Variants of a minibinder against an SDR family oxidoreductase

Our target was an SDR family NAD(P)-dependent oxidoreductase: MDIAGSVALVTGGASGLGAATVRTLFDAGASVVILDLPSSSRSALADELNETAATADSSQAGPASGGTGGTRKSAVFAPADVTNEAEVQDAVDAAVRLGPLRIVVNCAGIATPGKVLGREGILPLEAFNRVVQVNLLGTFNVLRLAAAAMVATEPAITELGGPERGVIINTASVAAFEGQIGQPAYAASKGAVAAMTLPIARELARSLVRVVTIAPGIFETPMMAGLPQEAQDSLGAQVPHPSRLGRPQEYARLVAHIVDNAMLNGETIRLDGAIRMGPK

Our starting point was this 89-residue minibinder: MTKEEKEKYDAEYKEALEAAKTMNAKEQGKYVKKHLRKEMQENAKKKGLPTEYSDDEIANAAFIVQNLFDNGDEGEPPVVKPFAEAGDN

Predicted complex (target, then binder):
Amino acid sequence: MDIAGSVALVTGGASGLGAATVRTLFDAGASVVILDLPSSSRSALADELNETAATADSSQAGPASGGTGGTRKSAVFAPADVTNEAEVQDAVDAAVRLGPLRIVVNCAGIATPGKVLGREGILPLEAFNRVVQVNLLGTFNVLRLAAAAMVATEPAITELGGPERGVIINTASVAAFEGQIGQPAYAASKGAVAAMTLPIARELARSLVRVVTIAPGIFETPMMAGLPQEAQDSLGAQVPHPSRLGRPQEYARLVAHIVDNAMLNGETIRLDGAIRMGPK
Amino acid sequence: MTKEEKEKYDAEYKEALEAAKTMNAKEQGKYVKKHLRKEMQENAKKKGLPTEYSDDEIANAAFIVQNLFDNGDEGEPPVVKPFAEAGDN
């Protein structure tokens, strides 16, 4: 499916893997809805992308262009909690106003740690539940509402891929398969995201909507880049090859490839440099 | 890391450890996370990166650092511990 002329909705899209995904899809010609929690700093990416597009349109509409300017792609910040049904519906509606919603990337999540028996006592059940709500229910909430919008569109047709209405890309983690001490909630939530991929892909197949999950290893997010350098070096050394942290752009490249490759459906793809995380 | 950066980091680590000794486990966790947040903000600023971190991000960062460098937290507070110098085993 072509990225150019599509609308993409990216959750957690103001930072980390989500922001790299937003930039990659926008640069490839998609309009983007950046879904993230409300804050003044999270709206800045949309403003930056729209300025870049406005500058490019001015250059393209120069005297040599003959006056045949293209449709301008745009970026919109949609403040939402992924667990809030009305706020997510508002973000989906914003995407539909931009054009055909074709691409959803669920990057929003939390990795709040907690041991079953920790220093502060027994892990509160609500602390476990909060991680499950954001990672699993939040992913499903965006998926269900966006899928409804996708199935209402006419198919996009490519020569190689044929007709498609959309693709939904979820984010699990390698912790779904090799969870560490202190990750029971995170590993459970990401395991459930991976597990629901195939049944939803099968349900949406008659509607020409694909569902694929990426399971990243250890990536250079803003949180990781802030760690003491010795911690970053130690984590990077655990990756067999390339022996470093993954780059957000490498995640975004796989997203772009999944959109382009119609035969990728109902699968969880590890993107991890062959890391298998130890118990700690 | 420069000699000055390492000395500052070591001093801040020692100060955090001493302050934590007089606190209960909940208070110790909050105090150490506050110091880690400040360090992470400084590191991000040096790299020209965003310095805003959520409480969930700081909790995860503290957990990562603890798992890499200090496993004595059962009954002791989590603290940020400097990386051993090159050539340590």
């Amino acid at each position: 499916m072509d990225i150019a002329g599509s609308v993409a909705l990216v959750t957690g899209g103001a930072s980390g893997l989500g922001a790299a995904t937003v930039r990659t899809l926008f640069d490839a010609g998609a309009s983007v809805v950046i879904l993230d929690l409300p804050s003044s700093s999270r709206s800045a990416l949309a403003d930056e992308l729209n300025e870049t597009a406005a500058t490019a349109d001015s250059s393209q509409a120069g005297p040599a262009s003959g006056g045949t300017g293209g449709t301008r792609k745009s970026a919109v910040f949609a403040p939402a909690d992924v667990t809030n049904e009305a706020e997510v519906q508002d973000a989906v509606d914003a995407a539909v106003r931009l054009g055909p919603l074709r691409i959803v990337v669920n990057c929003a999540g939390i990795a709040t740690p907690g041991k079953v028996l920790g220093r502060e006592g027994i892990l509160p059940l609500e602390a476990f539940n909060r991680v499950v709500q954001v990672n699993l229910l939040g992913t499903f909430n965006v998926l269900r509402l966006a899928a409804a919008a996708m199935v209402a569109t006419e198919p996009a047709i490519t020569e190689l891929g044929g007709p498609e209405r959309g693709v939904i890309i979820n984010t699990a983690s390698v912790a779904a398969f090799e969870g560490q001490i202190g990750q029971p909630a995170y590993a459970a939530s990401k395991g459930a995201v991976a597990a629901m991929t195939l049944p939803i892909a099968r349900e949406l197949a008659r509607s020409l909507v694909r569902v694929v999950t990426i399971a990243p290893g250890i990536f250079e997010t803003p949180m990781m880049a802030g760690l003491p350098q010795e911690a970053q070096d130690s984590l990077g050394a655990q990756v067999p090859h390339p022996s470093r942290l993954g780059r957000p752009q490498e995640y975004a490249r796989l997203v772009a490839h999944i959109v382009d490759n119609a035969m990728l459906n109902g699968e969880t793809i590890r993107l991890d440099g062959a890391i298998r995380m130890g118990p700690k | 890391m420069t000699k000055e950066e390492k000395e500052k980091y070591d001093a801040e680590y020692k100060e955090a450890l001493e302050a934590a000794k007089t606190m209960n486990a909940k208070e110790q966790g909050k105090y150490v996370k506050k110091h880690l947040r400040k360090e992470m903000q400084e590191n991000a600023k040096k790299k020209g990166l965003p310095t805003e971190y959520s409480d969930d991000e700081i909790a995860n960062a503290a957990f990562i650092v603890q798992n890499l460098f200090d496993n004595g937290d059962e009954g002791e507070p989590p603290v940020v511990k400097p990386f051993a110098e090159a050539g340590d085993n």

The site centred on a largely hydrophobic stretch of the target, from Pro222 to Leu235, where the binder's second and third helices met Met223, Leu227 and Ala231. Target loops carrying Pro113, Arg119 and Ile181 extended that surface.

Every structure and outcome here reflects a computer's prediction of the interface, not a laboratory measurement. Each design was made from, and compared with, the best one so far, which I will call the parent sequence. Replacements always refer to the binder.

1. The binder with Leu49→Phe was predicted to bind about as avidly as the parent sequence. This loop leucine had only grazed target Ala225, whereas phenylalanine lay against Glu220, Pro222 and Ala225. The binder also shifted, and its Ala61 left target Met223, so gains and losses may have cancelled. Leucine stayed.

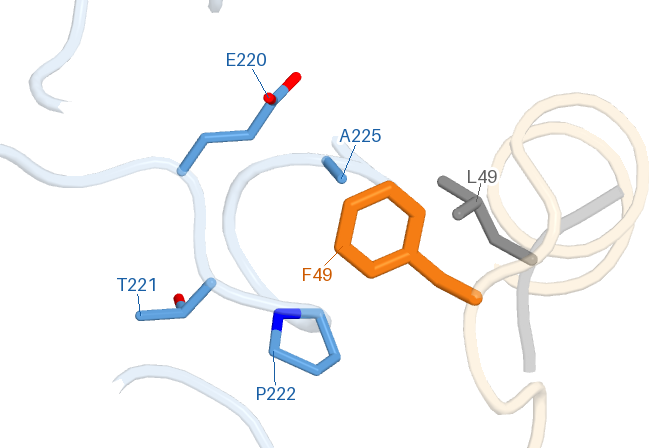
Leu49→Phe is shown with the old side chain gray, the new one orange, and target Glu220, Thr221, Pro222 and Ala225 blue. Each close-up shows one of several predicted models, with close polar atoms joined by dashes; some don't hold up in repeat predictions, and the text doesn't count them.

2. For Ala59→Leu, computed binding was about as strong as that of the parent sequence. In the third helix, the larger side chain turned a glancing touch with target Pro113 into steady packing. As the pose moved, however, binder Ala61 and Ile64 lost contact with target Met223 and Met224, respectively, perhaps offsetting the gain. The replacement was not kept.

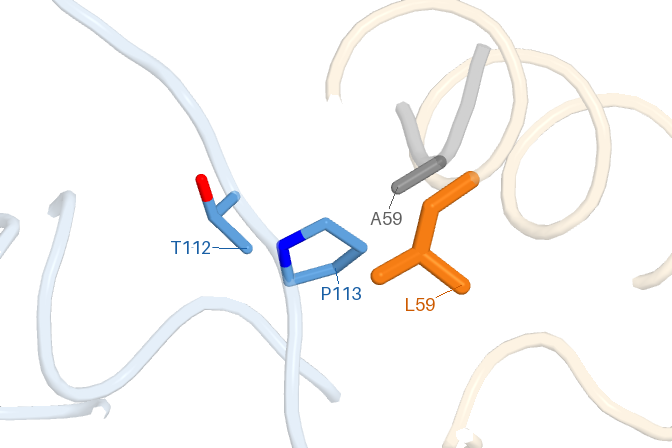
Ala59→Leu appears beside target Thr112 and Pro113.

3. Following Val65→Met, the target was expected to be bound better than by the parent sequence. From the third helix, valine had scarcely reached target Leu227, Pro228 and Ala231. Methionine settled against Leu227 and Pro228, and in the shifted pose binder Phe63 also met target Gln183. A longer, flexible nonpolar side chain probably filled this hydrophobic patch more fully. This design became the parent sequence.

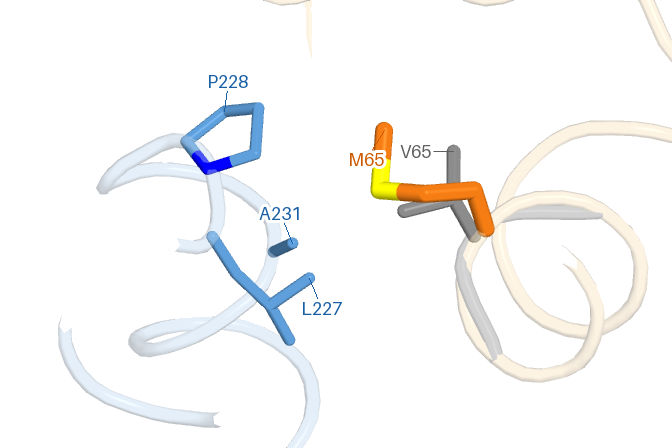
Val65→Met is drawn with target Leu227, Pro228 and Ala231.

4. The Asp73→Glu variant showed essentially unchanged predicted binding. Neither acidic side chain made lasting contact with the target from this binder loop, so a little extra length apparently offered nothing. Aspartate stayed.

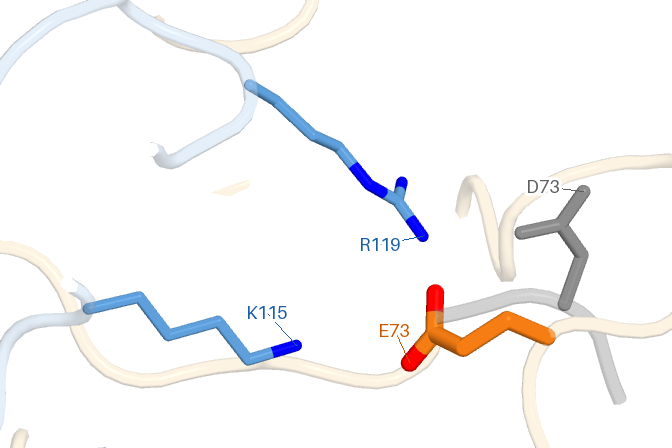
Asp73→Glu is shown with target Lys115 and Arg119.

5. The binder with Asn43→Lys/Glu57→Asp/Phe63→Ser was predicted to bind less avidly than the parent sequence. In the second helix, Asn43 had hydrogen-bonded to the target backbone at Gly226, and lysine bonded at Leu227 instead. In the third, aspartate preserved the contact with target Met223, but serine gave up phenylalanine's packing against target Pro113, Ile181, Gly182 and Gln183. Losing that ring was a plausible cause, although the three effects could not be separated. None was carried forward.

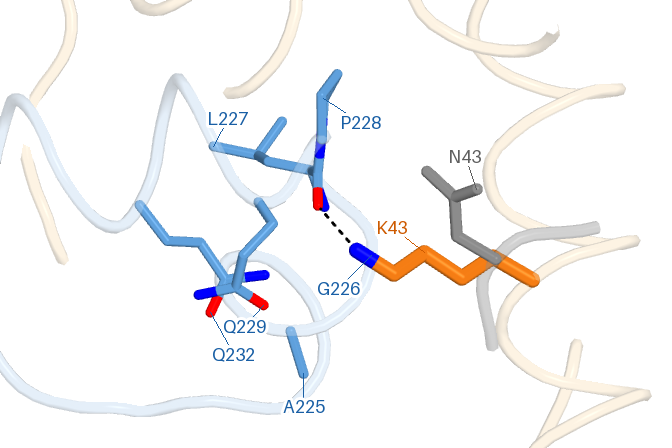
Asn43→Lys appears with nearby target residues, including Ala225, Gly226 and Leu227.

6. For Asp73→Phe, modelled binding was stronger than that of the parent sequence. Where aspartate had found no steady partner, the ring rested on target Glu230 and Ala231. The pose adjusted, with binder Asn71 hydrogen-bonding to the backbone of target Lys280 and binder Pro77 meeting target Pro228. Since glutamate had not helped here, the benefit probably came from a broad, uncharged surface able to lie against the target helix. This became the parent sequence.

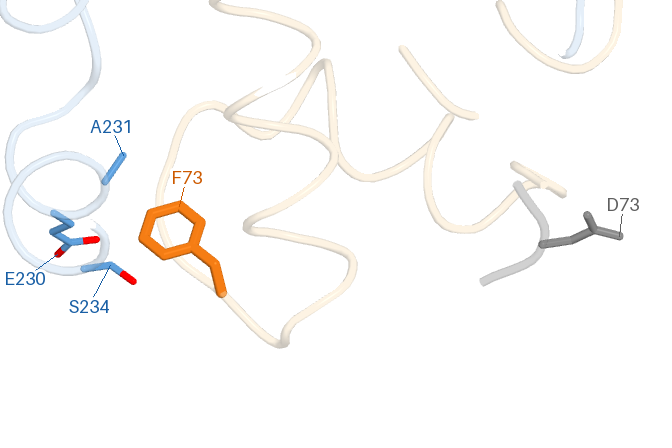
Asp73→Phe is shown near target Glu230, Ala231 and Ser234, with the old binder laid onto the new pose.

7. Following Glu57→Ser/Ala59→Leu/Leu68→Met, the target was expected to be bound far worse than by the parent sequence. All three lay in the third helix. Serine still touched target Met223, leucine reached Pro113, and methionine retained Ala231 and Leu235. Losses elsewhere included the contact of binder Met40 with target Leu227, but the contacts did not readily explain so large a drop. Ala59→Leu alone had been neutral earlier, which cast some suspicion on the other two or on the combination. The design was dropped.

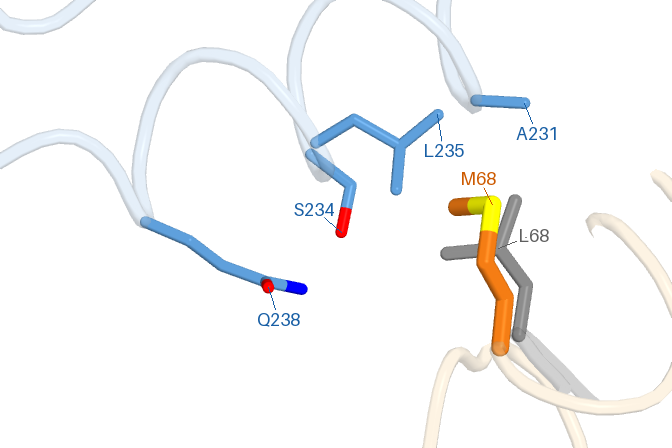
Leu68→Met is drawn with target Ala231, Ser234, Leu235 and Gln238.

8. The Glu39→Ile variant showed much the same computed binding as the parent sequence. Neither residue engaged the target steadily from this second-helix position, which probably explained why trading a charge for a hydrophobic group mattered so little. Glutamate stayed.

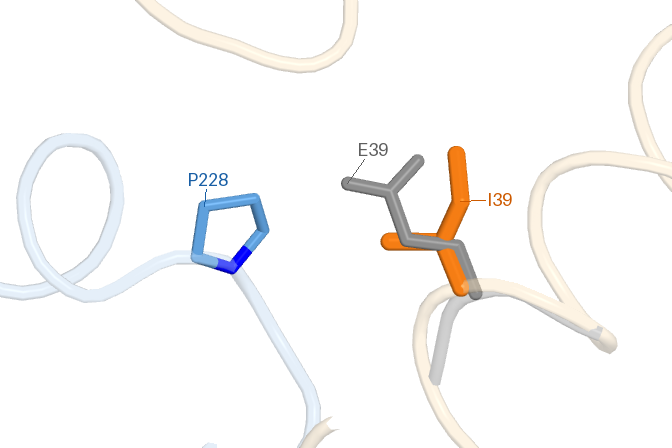
Glu39→Ile appears with target Pro228.

9. The binder with Asn67→Gln was predicted to bind about as avidly as the parent sequence. Both amides leaned on target Lys280 from the third helix, so the additional methylene seemed merely tolerated. The parent sequence stood.

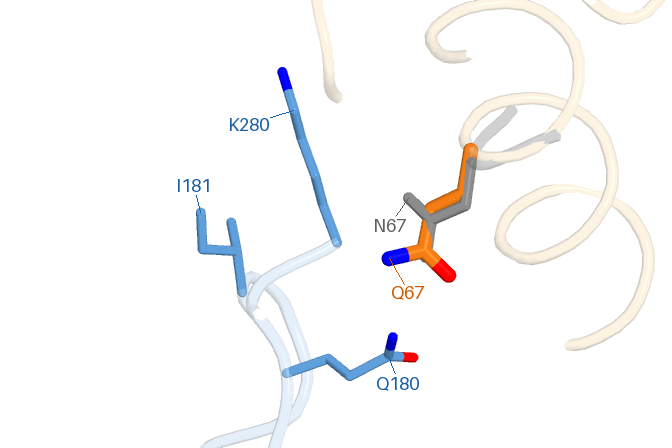
Asn67→Gln is shown with target Gln180, Ile181 and Lys280.

10. For Ile64→Leu/Glu76→Arg/Asp88→Glu, computed binding was stronger than that of the parent sequence. In the third helix, isoleucine had touched target Met223 and Leu235, while leucine kept only Met223. In the following loop, Arg76 packed against target Pro228, which glutamate had only brushed, and Glu88 loosened aspartate's contact with target Arg119. Binder Asp70 also gained a salt bridge to target Lys280. That bridge may have helped, as may removing a negative charge near target Glu230, but no single replacement could take the credit. All three entered the parent sequence.

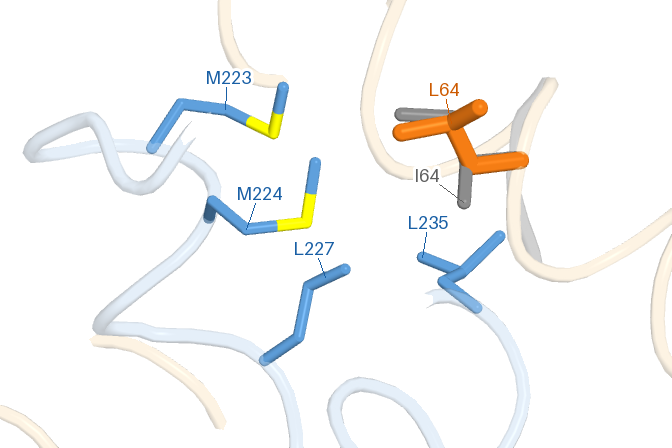
Ile64→Leu is drawn with target Met223, Met224, Leu227 and Leu235.

11. Following Lys26→Tyr/Met40→Thr/Leu68→Trp, the target was expected to be bound far worse than by the parent sequence. Previously, Lys26 and Met40 in the second helix had contacted target Glu120 and the Met223 patch, respectively, while Leu68 in the third had met target Ala231 and Leu235. The variant could not be placed reliably, leaving no new contacts to interpret. Threonine may have been too short or tryptophan too bulky, but these were only guesses. The design was set aside.

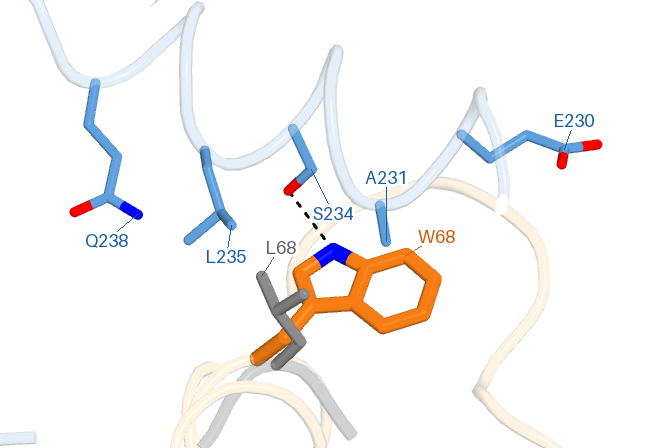
Leu68→Trp appears with target residues including Ala231, Ser234 and Leu235.

12. The Met40→Asn variant showed greatly reduced predicted binding. Methionine had stretched from the second helix across target Met223, Gly226 and Leu227. Asparagine still touched Gly226 and hydrogen-bonded to the Met223 backbone, but packing against both hydrophobic residues disappeared, as did the bridge from binder Asp70 to target Lys280. A polar bond was apparently a poor substitute for that nonpolar cover. Methionine stayed.

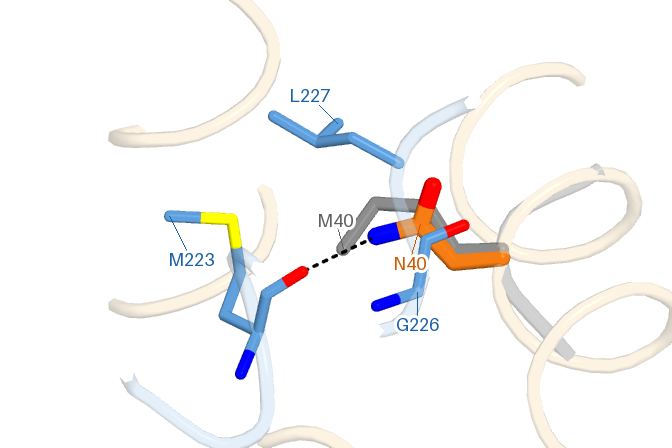
Met40→Asn is shown with target Met223, Gly226 and Leu227.

13. The binder with Ala25→Thr/Phe63→Arg/Phe73→Tyr was predicted to bind about as avidly as the parent sequence. Threonine, in the second helix, kept target Arg119 but lost Glu120, and the loop tyrosine preserved the contacts with target Glu230 and Ala231. In the third helix, arginine retained target Pro113 and Gln183 while exchanging Ile181 and Gly182 for a hydrogen bond to Gln180. Its long side chain may have partly stood in for the ring, as serine could not. None was retained.

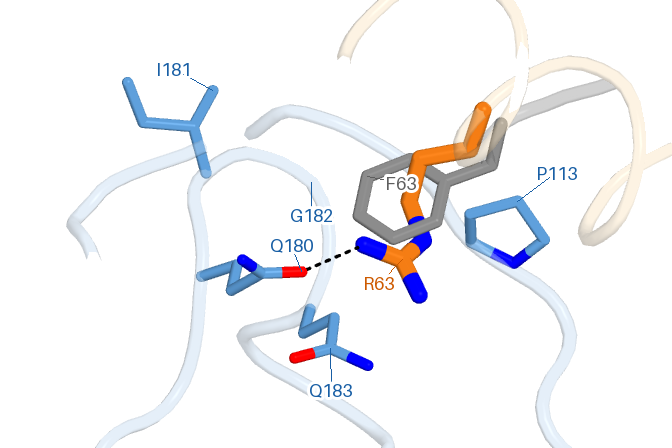
Phe63→Arg is drawn with target Pro113, Gln180, Ile181, Gly182 and Gln183.

14. For Asn89→Ile, modelled binding was weaker than that of the parent sequence. The binder's terminal asparagine had rested against target Arg119 and hydrogen-bonded to its backbone. Isoleucine, whose side chain cannot form such a bond, held no steady contact, and binder Asp70 lost its bridge to target Lys280. The amide had probably helped tether the tail, and it stayed.

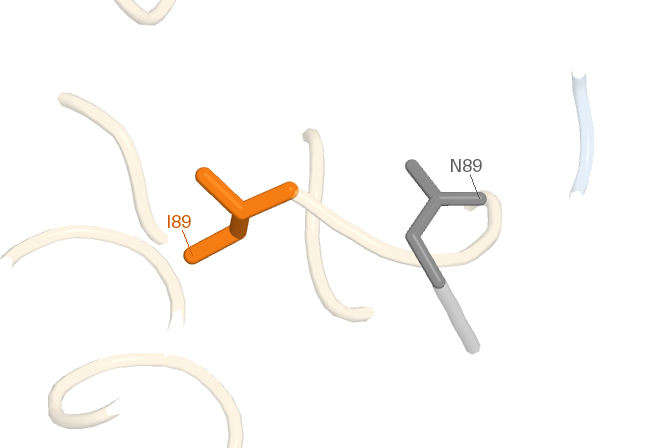
Asn89→Ile is shown with the old binder laid onto the new pose and no target residue close enough to draw.

The best overall was design 10, which carried Ile64→Leu/Val65→Met/Asp73→Phe/Glu76→Arg/Asp88→Glu. It was predicted to bind far better than the starting binder, through a confidently modelled interface.

Its sequence was: MTKEEKEKYDAEYKEALEAAKTMNAKEQGKYVKKHLRKEMQENAKKKGLPTEYSDDEIANAAFLMQNLFDNGFEGRPPVVKPFAEAGEN

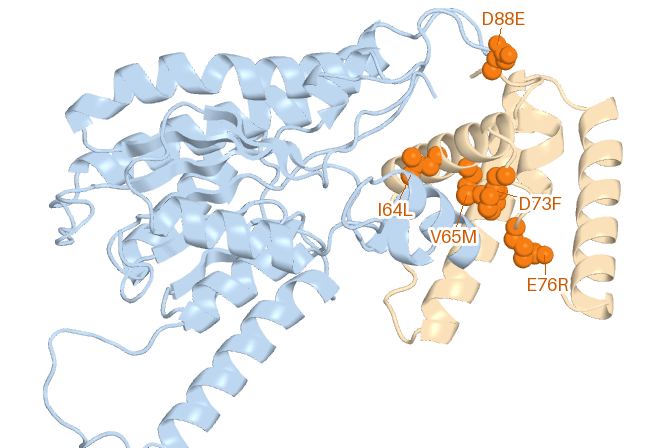
The whole final complex shows the target in pale blue, the binder in pale orange, and side chains that differ from the start as orange spheres.

So what did this target want? The predictions favored hydrophobic cover over its Met223, Leu227 and Ala231, especially from long nonpolar side chains at binder positions 40 and 65, with leucines at 64 and 68 alongside. They preferred an aromatic ring to an acid at binder position 73, and seemed to want a large side chain at 63 to reach target Pro113 and Gln183. Around this core, they favored binder Asn89 bonding to the backbone of target Arg119, and possibly binder Arg76 against target Pro228 and binder Asp70 paired with target Lys280. They argued against a short polar residue at binder position 40 or a branched hydrophobic one at 89, and, less certainly, against shrinking Phe63 or replacing Glu57 or Leu68, which were changed only in combinations.